Mutations in a minibinder against a DUF1471 domain-containing protein

The target was a DUF1471 domain-containing protein from Enterobacterales.

Target sequence: MRLKKFILPLLILGSYSVNSFAVRAVNSDEGLTKIGTISASGATTLSGLENRLALKAEERGASAYRIISAGGENRLYGVAVIYK

Starting binder sequence: STEAARRLLIRRMREAFRRAGRSPEEGERVARRMMDRVLREGARTAEELEDIFDRIAAEEFGTDPSKEDEVATILPYLHMTGLIEEMARLLNQ

A model of the two together, with the target as the first chain:
């Protein structure tokens, strides 16, 4: 899967997930069991987008999520797969 | 207006499904189900609409790993077009 122009900032956002939520951001699905897909939009910062995705992943009982698409300029959006 | 929001949702969903190799008619069926849910729940804000989108997506794609490519085509297209924000605007006119 191809990530868009925000890949470098999204790698940094993984640190926020460790600090703020029980879920972790991952870059691959190796050894993980998919339990669904989540999305978020309307964030104005990368950290805001990450927080929304991590919260949604946690609400669904996930231990990890992997962003498969992200984009936007003034209004960011993201789509992630979530795992057990 | 409600009708304008419905037409926009159908148009975008038909195109999203077409881009994913699915029939536009399936996209329209999903869009109509989504709009019915929006009206039943009284959703008016982008956050409320997004929540409904997530729930409908879970119903349509489930946990099937083979659907990841479709999800990676359909959902980003809908978000990229600003569908959720425009629907919120139309519903509040």
């Amino acid at each position: 899967m191809r990530l868009k122009k925000f890949i470098l900032p999204l790698l940094i956002l993984g640190s926020y997930s460790v600090n703020s939520f029980a879920v972790r951001a991952v870059n691959s699905d190796e050894g993980l069991t998919k339990i669904g897909t989540i999305s978020a939009s309307g964030a104005t910062t990368l950290s805001g987008l990450e927080n929304r995705l991590a919260l949604k992943a946690e609400e669904r009982g996930a231990s990890a999520y992997r962003i498969i698409s992200a984009g936007g300029e003034n209004r960011l959006y993201g789509v992630a797969v979530i795992y057990k | 207006s409600t009708e304008a929001a419905r037409r926009l949702l159908i148009r975008r969903m038909r195109e999203a499904f077409r881009r994913a190799g699915r029939s536009p008619e399936e996209g329209e069926r999903v869009a109509r189900r989504m709009m019915d849910r929006v009206l039943r729940e009284g959703a008016r804000t982008a956050e409320e609409l997004e929540d409904i989108f997530d729930r409908i997506a879970a119903e349509e794609f489930g946990t099937d790993p083979s659907k990841e490519d479709e999800v990676a085509t359909i959902l980003p297209y809908l978000h990229m077009t600003g569908l959720i924000e425009e629907m919120a605007r139309l519903l509040n006119q």

All structures and binding outcomes here were predicted by computation, and none was measured.

A58F was predicted to boost binding over the starting binder. Ala58, in the binder's third helix, had made no lasting contact, whereas the phenylalanine lay against target Lys34, Ile35 and Gly36. The ring probably covered a surface that a methyl group could not reach. This design became the reference, the best so far, on which new designs were built and against which they were judged.

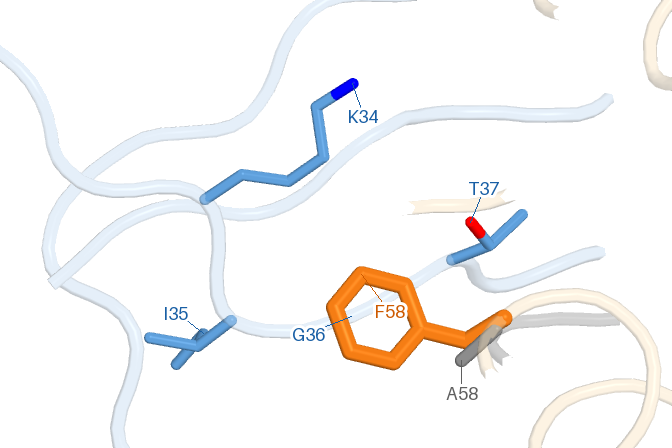
A58F beside target Lys34, Ile35, Gly36 and Thr37, with the old binder laid onto the new pose, the old side chain gray, the new one orange and target residues blue. Here and below, any dashes link polar atoms that lie close in one sampled model; the text counts only contacts that most of the models share.

M80Q, in the fourth helix, gave a large predicted boost to binding. The methionine had rested against target Tyr77, and glutamine kept that contact while adding a hydrogen bond to it. An amide may suit a tyrosine neighbour because it can both lie against the ring and pair with the hydroxyl. Binder Glu68 also gained a salt bridge to target Lys34, while binder Asp54 lost one to target Lys56. The mutation was carried forward.

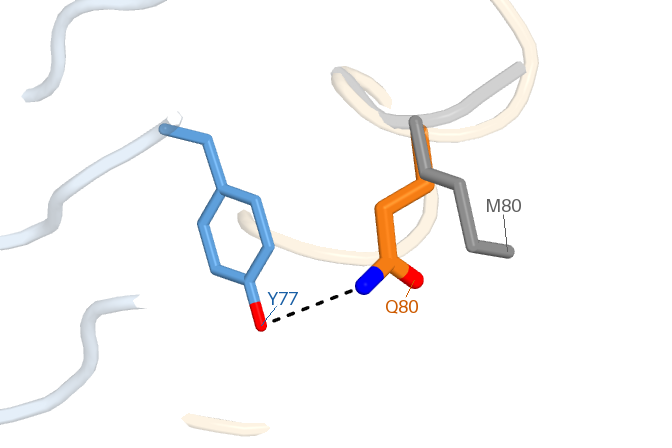
M80Q next to target Tyr77.

Together, L8I/F58D/V71P were predicted to diminish binding sharply. Binder position 8 stayed clear of the target. Asp58 gave up the ring's contacts with target Lys34 and Ile35, forming hydrogen bonds to Thr37 and a salt bridge to Arg60 instead. Binder position 71 switched from target Ile68 to Thr37, and its proline may have strained the fourth helix. This design could not separate the three effects, and the reference stood.

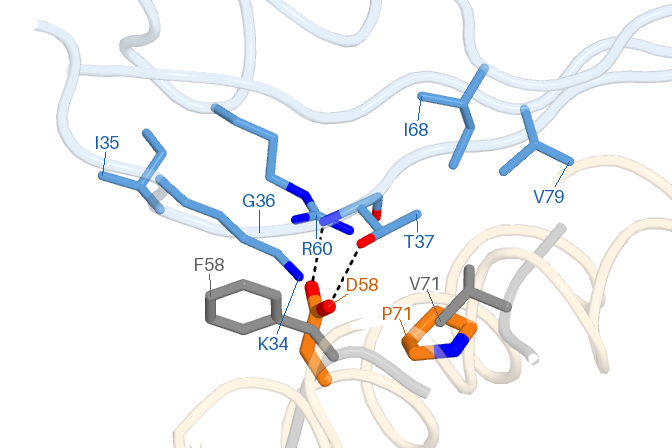
F58D and V71P among target Lys34, Ile35, Gly36, Thr37, Arg60, Ile68 and Val79.

With H79I, predicted binding diminished. The binder's histidine had hydrogen-bonded to target Ser39 and Ser41 and sat against both serines and Ala40. Isoleucine, which has no polar atoms in its side chain, touched only target Tyr77. The serine hydroxyls seemed to favor a polar partner, and the histidine was kept.

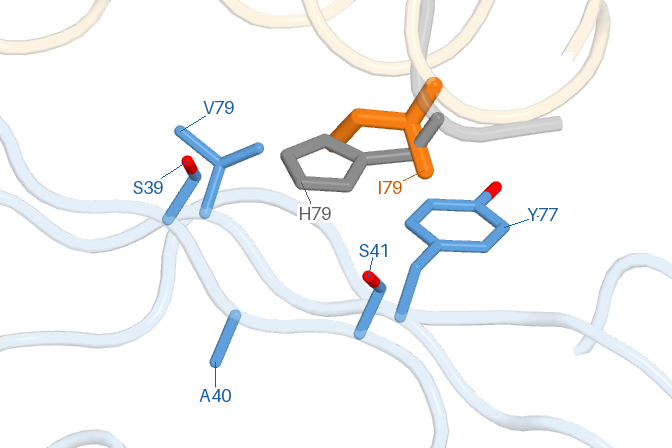
H79I near target Ser39, Ala40, Ser41, Tyr77 and Val79.

F58Y/V71I/H79F was also expected to diminish binding. The binder shifted on the target, and Tyr58 left the Lys34 to Gly36 stretch for target Thr37, Ile38, Arg60 and Ile82. Binder Ile71 met target Thr37 in place of Ile68. Binder Phe79 lay against target Ser39, Ser41 and Tyr77 without the histidine's hydrogen bonds. That loss echoed H79I, but with three mutations and a new pose no single cause could be assigned. None was retained.

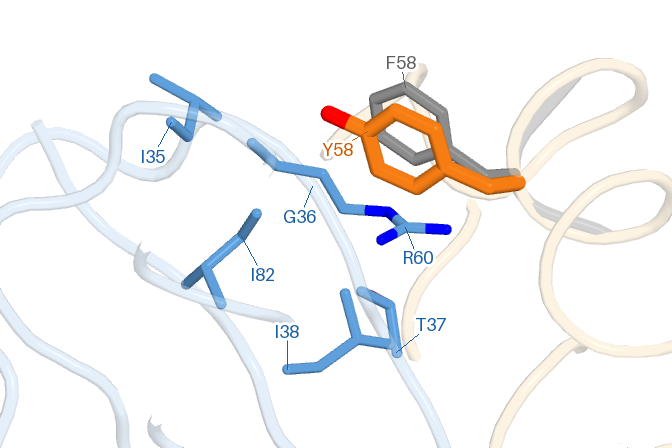
F58Y near target Ile35, Gly36, Thr37, Ile38, Arg60 and Ile82, with the old binder laid onto the new pose.

F58D alone was predicted to diminish binding. The aspartate hydrogen-bonded to the backbone of target Thr37 and paired with Arg60, but the ring's cover over Lys34 to Thr37 was gone. Binder Asp51 lost its own salt bridge to target Arg60, so the new ion pair may merely have replaced an old one. The drop was smaller than with L8I/F58D/V71P, suggesting that one or both of the other mutations had added to the cost there. Phe58 stayed.

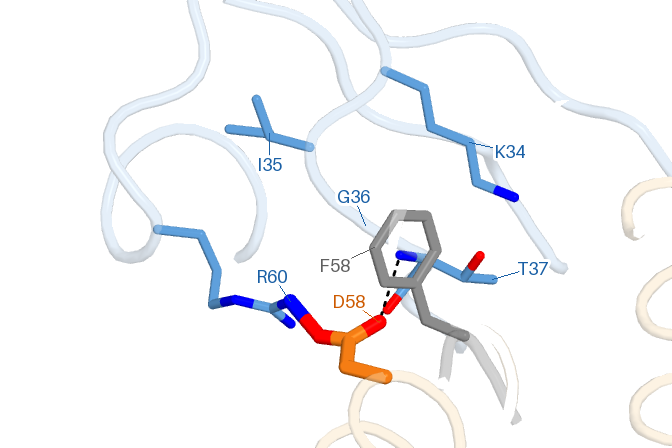
F58D beside target Lys34, Ile35, Gly36, Thr37 and Arg60.

P76R boosted binding in the prediction. The proline had touched target Tyr77 and Val79, while the arginine touched only Tyr77, so the contacts did not explain the gain. Removing a proline from the fourth helix may have steadied it, and an arginine can lie favorably along an aromatic ring. This design became the reference.

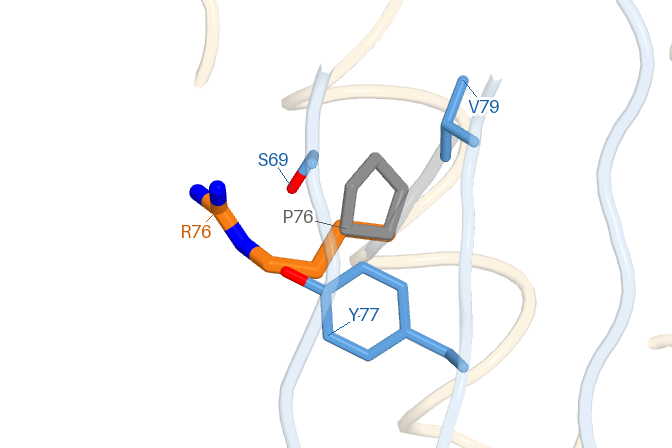
P76R near target Ser69, Tyr77 and Val79.

For E59G, the prediction was that binding would diminish greatly. Neither glutamate nor glycine at this binder position held a contact with the target. However, binder Phe58, Gly62 and Glu68 all lost their interactions with target Lys34. Glycine may have loosened the third helix and the loop after it in this sequence, an indirect effect at most. The design was set aside.

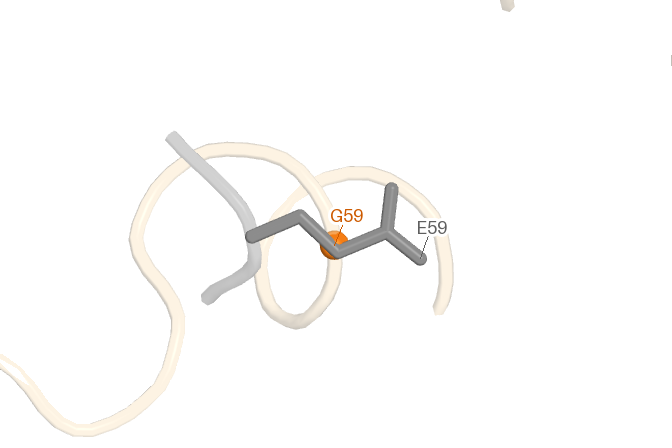
E59G, with no target residue close enough to be drawn.

E50Q was predicted to diminish binding steeply. Glu50, in the third helix, had lain against target Ser39 and formed a salt bridge with Lys56. Glutamine made a hydrogen bond to Ser39 but lost the ion pair. Since the two side chains are nearly the same size, the missing negative charge was the likely cause, and Glu50 remained.

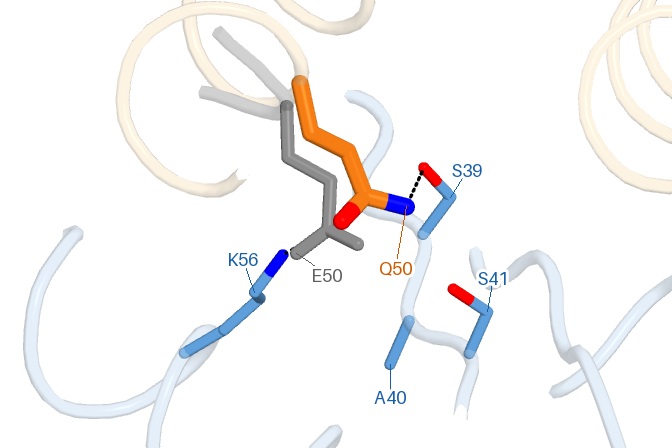
E50Q near target Ser39, Ala40, Ser41 and Lys56.

L75V, in the fourth helix, strongly diminished modelled binding. Both leucine and valine touched target Val79, but binder His79 lost its hydrogen bond and packing with target Ser39, and binder Glu50 also came away from that serine. The shorter, branched valine may have fitted the space differently and unsettled its neighbours. It was not kept.

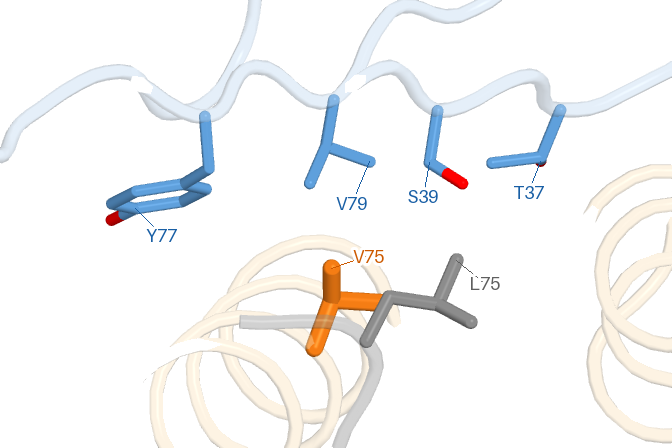
L75V among target Thr37, Ser39, Tyr77 and Val79.

A large fall in predicted binding also followed L75H. Histidine still reached target Val79, though it put a polar ring against a nonpolar side chain. Binder Glu50, Glu68 and Ala72 lost contacts with target Ser39, Lys34 and Ile68, respectively. Taken with the valine result, this suggested that leucine's shape mattered as well as its hydrophobicity, and the reference was unchanged.

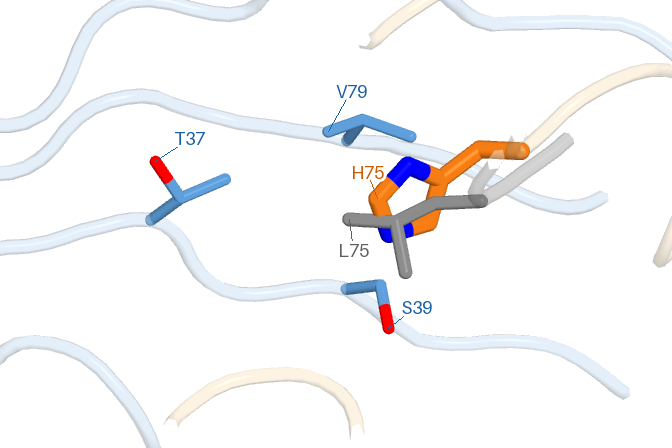
L75H among target Thr37, Ser39 and Val79.

Q80M, a return to the starting residue, was expected to diminish binding. Both side chains rested against target Tyr77, and the glutamine showed no hydrogen bond in this reference, so the contacts did not account for the difference. The direction nevertheless agreed with M80Q, and Gln80 stayed.

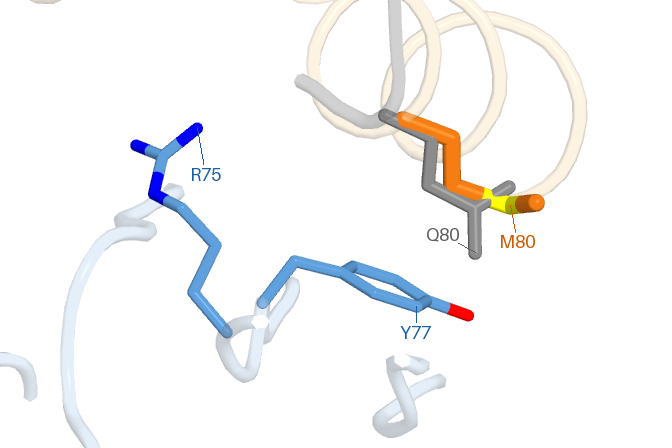
Q80M next to target Arg75 and Tyr77.

D54N was predicted to diminish binding by a wide margin. Asp54, in the third helix, had lain along target Thr37 to Ser39, hydrogen-bonded to the backbone and side chain of Ser39, and paired with Lys56. Asparagine kept the hydrogen bonds but packed only against Ile38 and lost the salt bridge. As with E50Q, a neutral amide seemed a poor substitute for an acid near this lysine. The aspartate was retained.

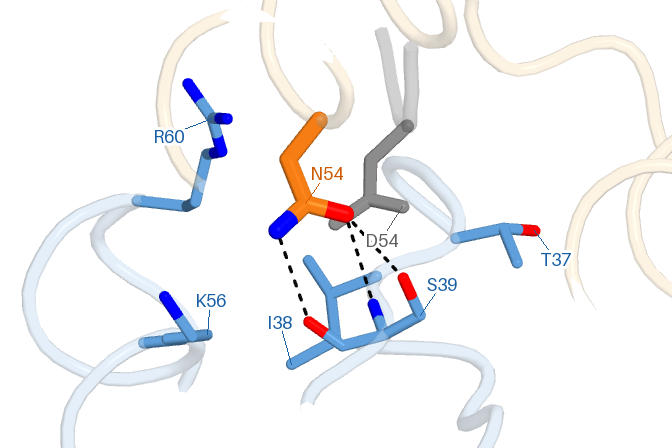
D54N near target Thr37, Ile38, Ser39, Lys56 and Arg60.

The combination E59G/E60V/I84P was predicted to boost binding. None of these binder positions had a stable target contact before or after. Elsewhere, binder Arg55 came to lie against target Arg60, and Thr63 replaced Gly62 as the binder's backbone hydrogen-bond partner for target Lys34, also packing against it. Because E59G alone had been strongly unfavorable, E60V, I84P or both apparently changed its effect, though the contacts did not show how. All three were carried forward.

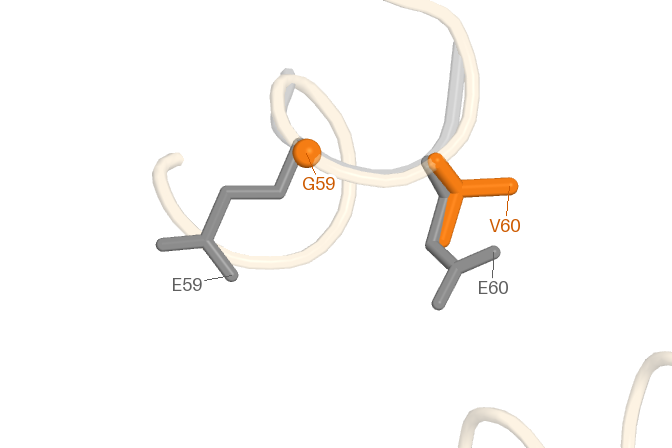
E59G and E60V, with no target residue close enough to be drawn.

F58M/E68Q/L75F greatly diminished predicted binding. Of the target residues the ring had covered, binder Met58 reached only Ile35. Binder Gln68 hydrogen-bonded to target Arg66 and touched Val81, but lost the glutamate's salt bridges to Lys34 and Arg66 and its contact with Ile68. Binder Phe75 kept the leucine's partners, target Ser39 and Val79. The reduced packing and lost charge were both plausible causes, though neither was isolated, and the reference stood.

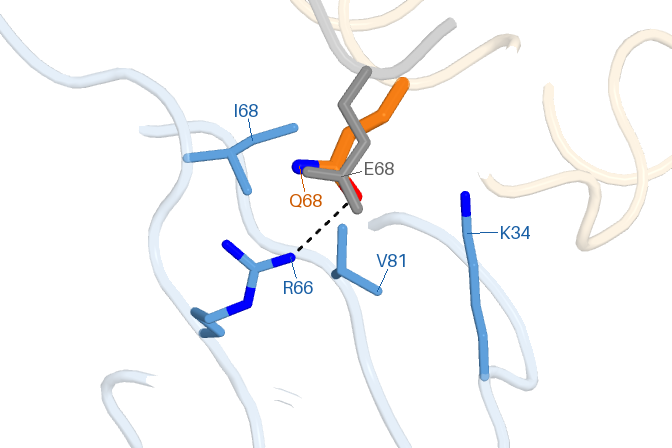
E68Q near target Lys34, Arg66, Ile68 and Val81.

E68Y/A72P/E85K was predicted to diminish binding severely. The complex could not be modelled reliably, so the new contacts were unknown. In the reference, binder Glu68 had paired with target Lys34 and Arg66, binder Ala72 had touched target Ile68, and binder Glu85 had paired with target Arg75. Losing both acids, adding a positive charge and placing proline in the fourth helix could each have contributed. The design was discarded.

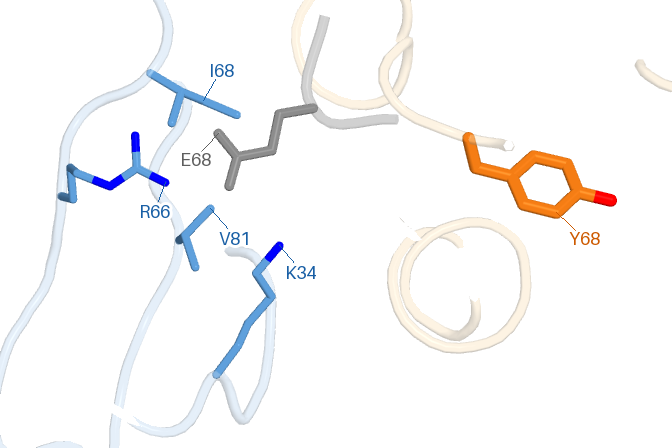
E68Y near target Lys34, Arg66, Ile68 and Val81, with the variant laid onto the earlier design's pose.

With R76H, binding was expected to diminish. Histidine kept the contact with target Tyr77 and added a hydrogen bond to Ser69, but binder Asp54 came away from target Thr37 and binder Thr63 lost its backbone bond to target Lys34. Arginine's length or charge may have suited the site better, although the local contacts did not show why. Arg76 was kept.

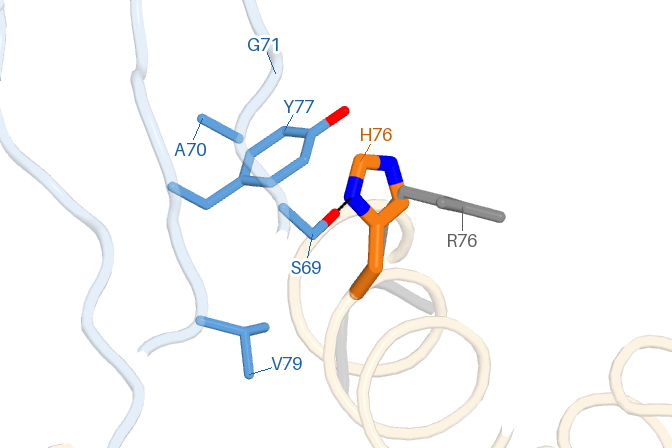
R76H near target Ser69, Ala70, Gly71, Tyr77 and Val79.

The best design overall carried A58F/E59G/E60V/P76R/M80Q/I84P. It was predicted to bind far better than the starting binder, and its interface was modelled with confidence.

Final binder sequence: STEAARRLLIRRMREAFRRAGRSPEEGERVARRMMDRVLREGARTAEELEDIFDRIAFGVFGTDPSKEDEVATILRYLHQTGLPEEMARLLNQ

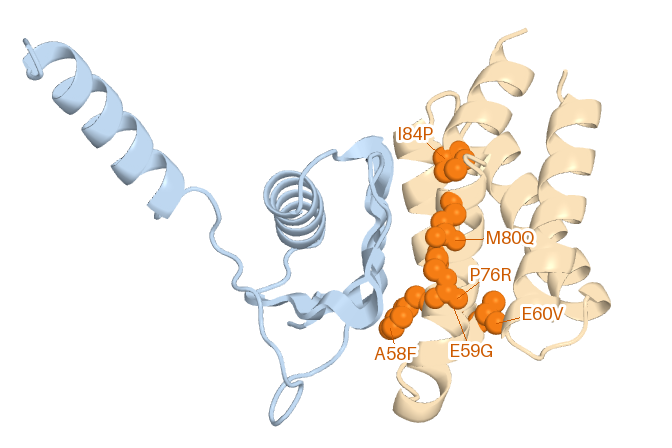
The whole final complex, with the target pale blue, the binder pale orange and side chains that differ from the start as orange spheres.

For this target, the predictions favored a binder whose third and fourth helices lay across the strand surface, with acids facing the surrounding basic residues. On the third helix, that meant Glu50 for target Lys56, Asp54 at target Ser39, and Phe58 over target Lys34 to Gly36. On the fourth, it meant Leu75 against target Val79, a hydrogen-bonding His79 at target Ser39 and Ser41, and the long polar side chains of Arg76 and Gln80 against target Tyr77. Binder Asp51, Glu68 and Glu85 supplied salt bridges to target Arg60, to Lys34 and Arg66, and to Arg75, respectively, although none was mutated alone.

The predictions argued against neutralizing binder positions 50 or 54, trading the ring at 58 for an acid, putting valine or histidine at 75, or making 79 nonpolar. A new hydrogen bond did not reliably make up for lost charge or packing. Glycine at 59 was favored only alongside E60V/I84P, so mutations away from the interface needed to be judged in the context of the whole sequence.